# Antibody Fv variants against a Streptomyces nucleic acid-binding protein

The target was a nucleic acid-binding protein from Streptomyces.

Target sequence: MATTYDFPSDLLAGQEELHQVRAELSALLKRLPWSVEPLDGFSDENGWRKVERPASPGWSADEQAEVEKLRRRERELAVFVSTHRYWSEITGPDQVTARSELKRAHEDPARKTPPGNT

Starting Fv, numbered sequentially along each chain: VH: QVHLVQSGSELKKPGASVKVSCKASGYDFDEYIVKWVRQAPGQGLEWMGWIFELLDKPAYAQGFTGRFVFSLDTSVDTAFLEISSLKTEDTGIYYCATGEPDYALQFYFFSGDFEVWGRGTLVTVSS VL: QSVLTQPPSASGTPGQSVNISCSGSSSNIRRSRFYWYQQLPGTAPKLLIYRNNKRASGVPDRFSGSKSDTSASLAISGLRSEDEADYYCATVDLRTETMLFGGGTKLTVL

Predicted starting complex, target first:
Amino acid sequence: MATTYDFPSDLLAGQEELHQVRAELSALLKRLPWSVEPLDGFSDENGWRKVERPASPGWSADEQAEVEKLRRRERELAVFVSTHRYWSEITGPDQVTARSELKRAHEDPARKTPPGNT
Amino acid sequence: QVHLVQSGSELKKPGASVKVSCKASGYDFDEYIVKWVRQAPGQGLEWMGWIFELLDKPAYAQGFTGRFVFSLDTSVDTAFLEISSLKTEDTGIYYCATGEPDYALQFYFFSGDFEVWGRGTLVTVSS
Amino acid sequence: QSVLTQPPSASGTPGQSVNISCSGSSSNIRRSRFYWYQQLPGTAPKLLIYRNNKRASGVPDRFSGSKSDTSASLAISGLRSEDEADYYCATVDLRTETMLFGGGTKLTVL
Repeated sequence: MATTYDFPSDLLAGQEELHQVRAELSALLKRLPWSVEPLDGFSDENGWRKVERPASPGWSADEQAEVEKLRRRERELAVFVSTHRYWSEITGPDQVTARSELKRAHEDPARKTPPGNT
Repeated sequence: QVHLVQSGSELKKPGASVKVSCKASGYDFDEYIVKWVRQAPGQGLEWMGWIFELLDKPAYAQGFTGRFVFSLDTSVDTAFLEISSLKTEDTGIYYCATGEPDYALQFYFFSGDFEVWGRGTLVTVSS
Repeated sequence: QSVLTQPPSASGTPGQSVNISCSGSSSNIRRSRFYWYQQLPGTAPKLLIYRNNKRASGVPDRFSGSKSDTSASLAISGLRSEDEADYYCATVDLRTETMLFGGGTKLTVL
């Protein structure tokens, strides 16, 4: 890598938590019913493609609250990461590259803190 | 501030393929869905479907479930629409749009108070 | 299958009010939310109204929306020449999770 960015530890930690929150939100959305409201299932055949959906029981109030909690945390972390003062240290053209590399920083073993260290 | 920049117009023959791009600036596609809308010349808006990265799946409206493929490359904040086996009735303007999903109310592809549209890509299919 | 029906045209003079109707064909959209889009000639659509009656950012308060059962209405008061555009209602068919657009209404300001 011709340029290496030395991200502050709080920025790295924020990005890591953002990845975790997004993974949790994705997993939750995938196991929740396809509709927030209860709906009957259906199967629709036509000349283009078969469309099938099971009945949806909808989302409970607790499930809706959990999604909202995760979305709130995601927004907080996204704002923290995107508005971090570190970006004022980077010139405009380099910012695009640096922000992209931060998104992938969790994939770099050299940047990880040791397990159990917090 | 968010902008969507779509690729330039295309002139194609029936049977060819086309790939339209939609590049975002000023935000991260990971937080948004991308919606695709077609408008034939002089006609109304037609919903094609959407893609949402958190769910790893595109969803297509009826009539768009065969020759149309949505994809997303979040490393460069670009969405793609590929149309294979082009027909003359595919002629039209293809728009991409994005906005923060409204999970808490109903469905993921509803936007809140913020929705941004590309300027559209004209695809002309003529023999 | 659900359909949203709009009048193909509407007209008014500067300063008047106009309503554009949007009628849904089935109960599959009863609990859904209605959206309204404005499309100026030669431009991309722009969100005007979301969640039945809330104005999108930057939309003047002379635009308002309402919903009754499976139908919606866009009201435009104090018409201006710049309001001349095509207007589309939209909602989702809850059975199919498919967004539906109305056929559009061409508004002429005389």

All structures and binding outcomes described here were predicted computationally, and none was measured.

## VH Y108V

In the starting Fv, which was the first template, VH Y108 in CDR-H3 only grazed target L29 and W59. Changing it to valine was predicted to be harmless, and the template was kept. Valine made no lasting contact, while VH S75 gained a backbone hydrogen bond to target S100. The ring probably contributed little in this pose.

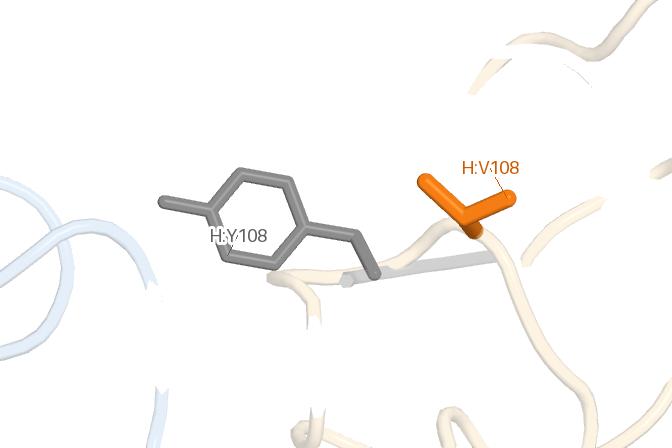
VH Y108V, with the old binder laid onto the new pose, the old side chain in gray and the new in orange; target residues, blue in close-ups, were too distant to draw. Each close-up shows one of several predicted models, with close polar atoms joined by dashes; the description keeps to bonds found in a majority of the models.

## VH E31A + VL E97L

VH E31 in CDR-H1 formed a salt bridge with target R22 but lay near the like-charged target E74. VL E97 in CDR-L3 paired with target R53. The design scored above the template and replaced it. VH A31 rested on target E74, VL L97 lay against target W34 and R53, and VL R95 gained a backbone hydrogen bond to that arginine. Reduced repulsion, added nonpolar contact or both may have outweighed the two lost salt bridges.

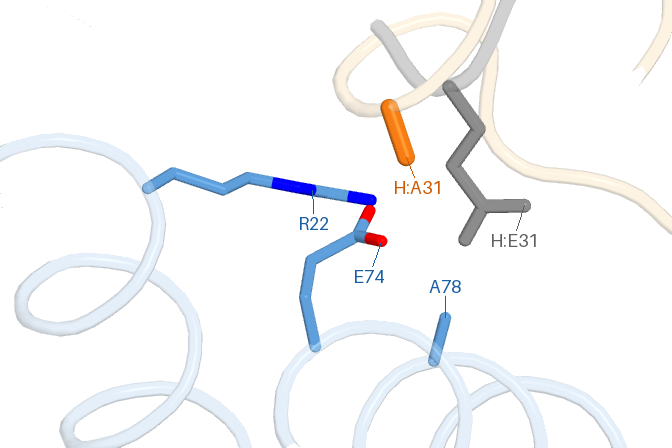
VH E31A with target R22, E74 and A78.

## VL R33K

VL R33 in CDR-L1 made a salt bridge with target E37. Lysine scored about level with the template and was not adopted. It kept the charge but found no steady partner, suggesting that this bridge was dispensable.

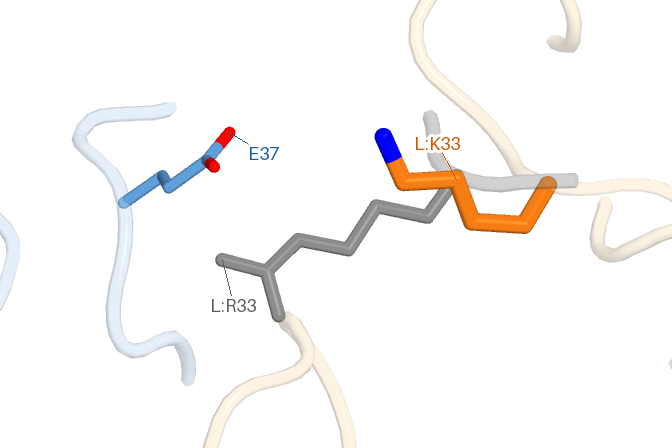
VL R33K beside target E37.

## VL R31N

Also in CDR-L1, VL R31 hydrogen-bonded to the backbone of target P38 and leaned on target L39. Asparagine was predicted to be harmless, leaving the template unchanged. The shorter side chain lost both contacts, and VL L94 lost its backbone hydrogen bond to target R53. These interactions apparently mattered little here.

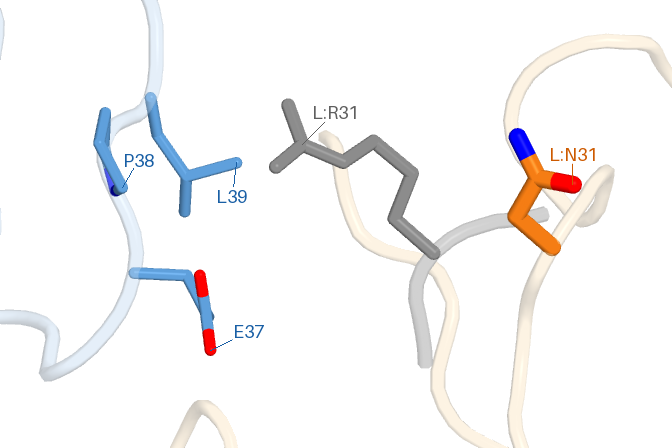
VL R31N with target E37, P38 and L39.

## VH L105G

VH L105 in CDR-H3 sat against target S35. With glycine there, the design scored far above the template and took its place. Glycine only brushed target V36 and E37, but its neighbors engaged: VH Q106 formed a backbone-to-backbone hydrogen bond with target V36, and VH F107 settled against target S35 and L39. Removing the side chain, or freeing the backbone, probably let CDR-H3 fit along this target loop.

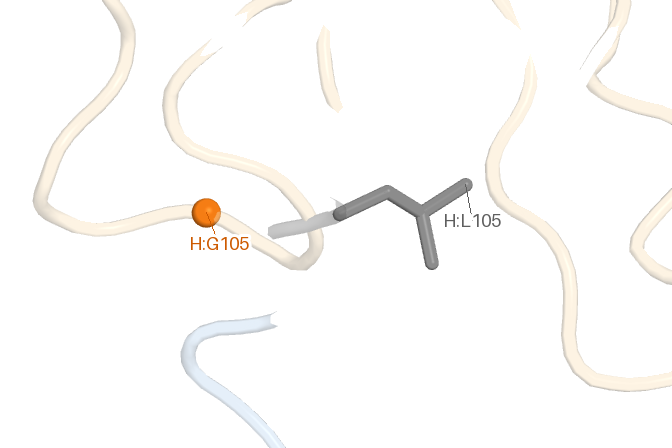
VH L105G, with the old binder overlaid on the new pose.

## VH F29L + VH D30F

In CDR-H1, VH F29 had no steady target contact, whereas VH D30 lay against target R22 and formed a salt bridge with it. The pair scored about the same as the template and was set aside. VH L29 stayed off the target, VH F30 rested on target R22, and VL R31 lost its hydrogen bond to target P38. An aromatic ring against arginine may have roughly compensated for the charge pair.

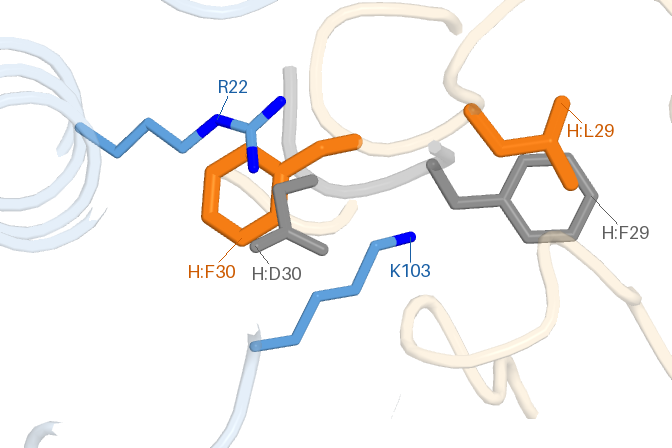
VH F29L + VH D30F with target R22 and K103.

## VH F29E + VL R95L

VH F29 lacked a target partner. VL R95 in CDR-L3 touched target F42 and D44, with a salt bridge to the latter and a backbone hydrogen bond to target R53. Together the mutations were predicted to be harmful. VH E29 gained a backbone hydrogen bond to target R22, and VL L95 kept its own while shifting to target V51 and E52. The cost could reflect the lost arginine contacts or the removal of a phenylalanine that may support CDR-H1.

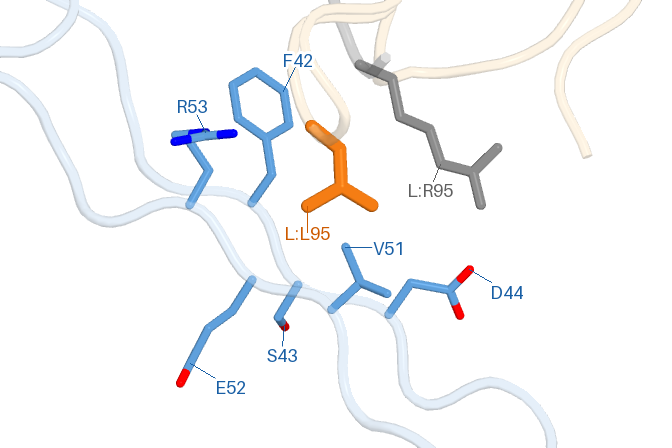
VL R95L with target F42, D44, V51, E52 and R53.

## VH Y108I + VL L94Y

In this template VH Y108 packed against target L29 and W59, and VL L94 in CDR-L3 made a backbone hydrogen bond to target R53. The design scored on a par with the template, which stayed. VH I108 still reached target W59, VL Y94 kept the hydrogen bond, and VH L55 closed onto target L29. A nonpolar side chain without a ring seemed sufficient at VH 108.

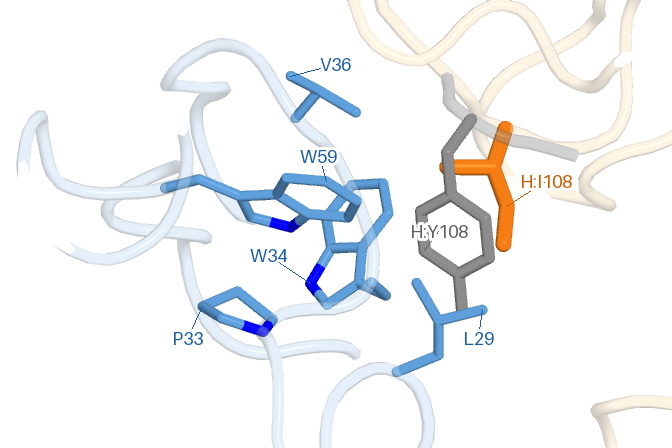
VH Y108I with target L29, W34, V36 and W59.

## VH Y108F + VL L97E

VH Y108 contacted target L29 and W59, and VL L97 contacted target W34 and R53. The combination was predicted to be harmless but was not carried forward. VH F108 lay against target W34 and W59, and VH L55 against target L29. VL E97 restored its salt bridge with target R53, while VL R95 lost its bonds to target D44 and R53. The tyrosine hydroxyl appeared unnecessary, and the VL gains and losses may have balanced.

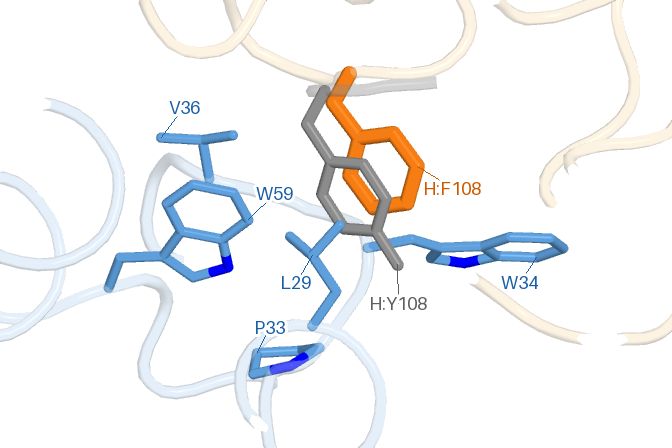
VH Y108F near target L29, W34 and W59.

## VH Q106E + VH Y108Q

VH Q106 paired backbones with target V36 and touched target E37, while VH Y108 covered target L29 and W59. This design scored far below the template. VH E106 lost the hydrogen bond and only skimmed target S35 and L39, and VH Q108 met target W34. VH F52 left target L29, and VH F107 left target L39. A negative charge near target E37, a polar amide on a hydrophobic patch, or both probably loosened the loop.

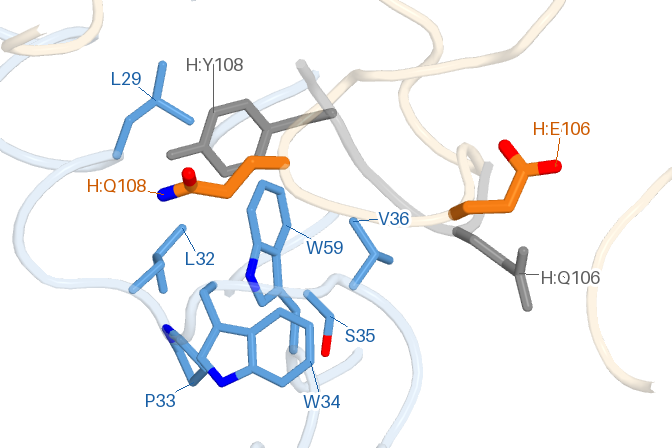
VH Q106E + VH Y108Q with target L29, W34, S35, V36 and W59.

## VH L55Y + VH Y108G

VH L55 in CDR-H2 lightly touched target L29 and K30, and VH Y108 rested on target L29 and W59. The pair was predicted to be very harmful. VH Y55 packed against target L29, but VH G108 held no contact, and VL R95 lost its salt bridge with target D44. Uncovering the hydrophobic patch was a plausible cause, although the bulkier VH Y55 may have contributed.

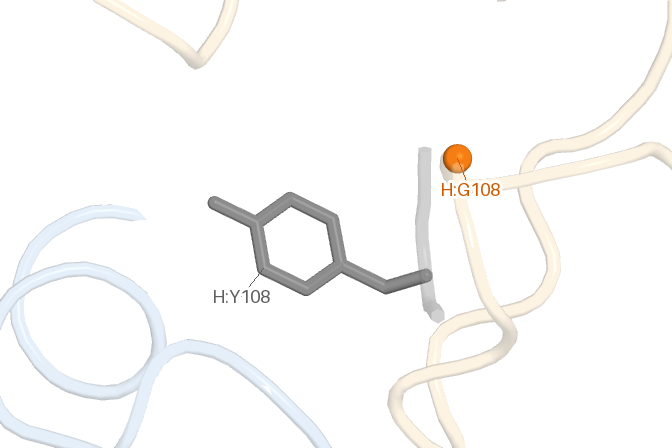
VH Y108G, with the old binder superimposed on the new pose.

## VH D28T + VH Y108T

VH D28 in CDR-H1 formed salt bridges with target R22 and K103, and VH Y108 lay on target L29 and W59. The two threonines put the design far below the template. VH T28 only grazed target R22, A78 and S82, and VH T108 had no stable contact, though VH Q62 reached target W48. Lost charge pairing and lost hydrophobic packing could each have been responsible.

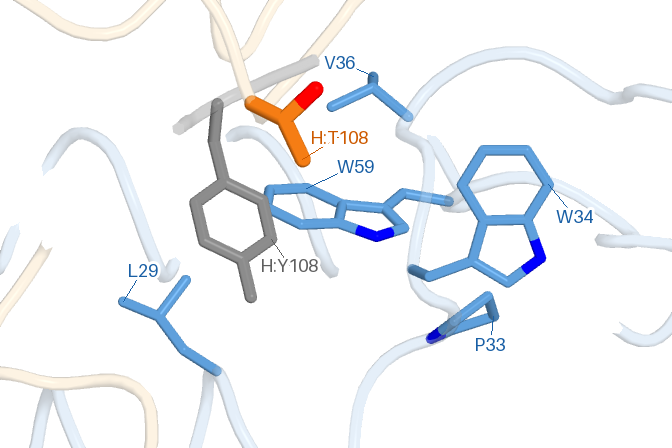
VH Y108T with target L29, P33, W34, V36 and W59.

## VH D30Y + VH F114T

VH D30 held target R22 through packing and a salt bridge, while VH F114 in CDR-H3 had no steady target contact. The mutations were predicted to be helpful, and the design became the template. VH Y30 lay against target R22, VH T114 stayed off the target, and VL R31 lost its hydrogen bond to target P38. These contacts did not explain the gain. Tyrosine can stack on arginine, but the design with VH F30 had only scored level, so an indirect effect of VH T114 remained possible.

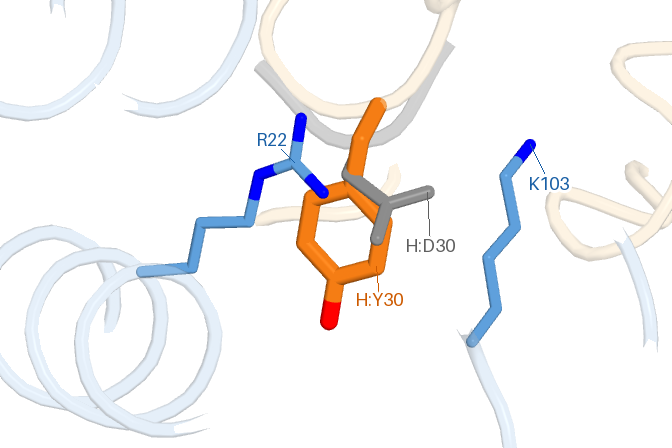
VH D30Y beside target R22 and K103.

## VH F107D + VL L94Y

VH F107 nestled against target W34, S35 and L39. VL L94 touched target F42 and made a backbone hydrogen bond to target R53. The design scored below the template. VH D107 barely reached target W34 and L39, while VL Y94 kept its hydrogen bond and met target W34. VH A31 lost target E74, and VH F52 and VH Y103 lost target L29. Since VL L94Y had been tolerated in another pairing, placing a charge by nonpolar residues was the likelier cause.

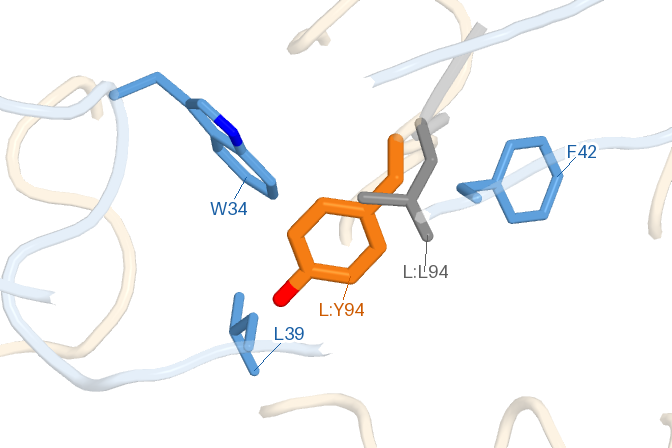
VL L94Y with target W34, L39 and F42.

## VH D56K + VH G105P

VH D56 in CDR-H2 formed a salt bridge with target K30, and VH G105 brushed target V36 and E37. Changing both was predicted to be harmful. VH K56 lost contact, VH P105 touched target W59 in place of VH Y103, and VH Q106 lost its backbone bond to target V36. VH L54 traded target L29 for R22, and VH L55 settled on target K30. Charge reversal and proline's rigid backbone were both plausible explanations.

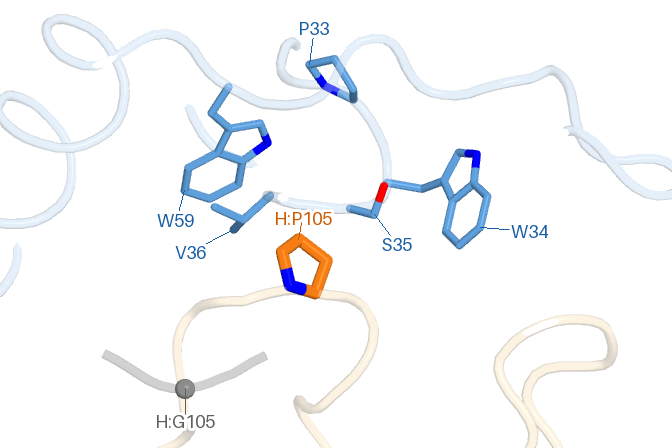
VH G105P, with the old binder overlaid on the new pose, near target W34, S35, V36 and W59.

## VH A31G + VH Y103W

VH A31 rested on target E74, and VH Y103 in CDR-H3 sat among target L29, W59, V67 and R71. The result scored below the template. VH W103 kept the same partners, but VH G31 lost its contact and VH F52 left target L29. New hydrogen bonds linked VH Y30 to the target R22 backbone and VH S75 to target S100. The missing methyl group or a poorer fit of the larger ring may have outweighed them.

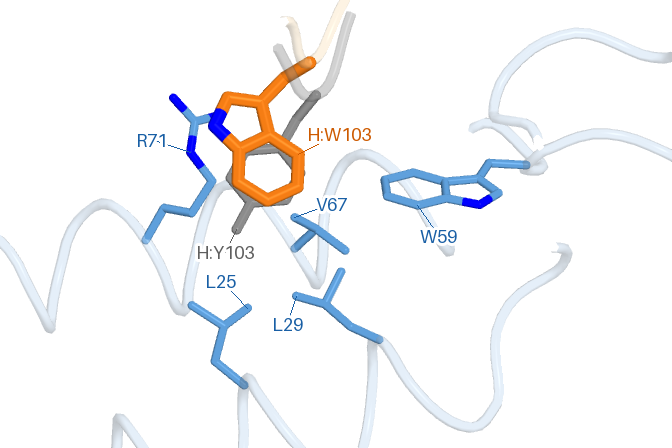
VH Y103W among target L25, L29, W59, V67 and R71.

## VH D30Y + VH E31A + VH L105G + VH F114T + VL E97L

The best design carried these mutations and scored far above the starting Fv, with a confidently predicted interface.

Final sequence: VH: QVHLVQSGSELKKPGASVKVSCKASGYDFYAYIVKWVRQAPGQGLEWMGWIFELLDKPAYAQGFTGRFVFSLDTSVDTAFLEISSLKTEDTGIYYCATGEPDYAGQFYFFSGDTEVWGRGTLVTVSS VL: QSVLTQPPSASGTPGQSVNISCSGSSSNIRRSRFYWYQQLPGTAPKLLIYRNNKRASGVPDRFSGSKSDTSASLAISGLRSEDEADYYCATVDLRTLTMLFGGGTKLTVL

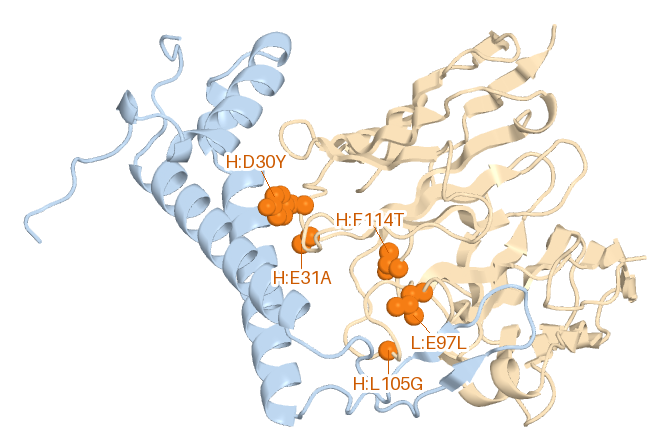
The final complex, with the target pale blue, the binder pale orange and side chains that differ from the start as orange spheres.

The predictions favored a CDR-H3 fitted closely to the target loop from W34 to L39, with glycine at VH 105, glutamine at VH 106 and phenylalanine at VH 107. Around target L29 and W59, they favored VH Y103 and a hydrophobic side chain at VH 108. Acidic VH D28, D56, D77 and E100 met the basic target residues R22, K30, K103 and R71/R75, respectively. Tyrosine suited VH 30 and alanine VH 31, while VL L94, R95 and L97 held the target strands around F42 and R53.

The changes to avoid, each seen only alongside another mutation, were glycine, threonine or glutamine at VH 108, acids at VH 106 or 107, proline at VH 105, and removal of the charges at VH 28, VH 56 or VL 95.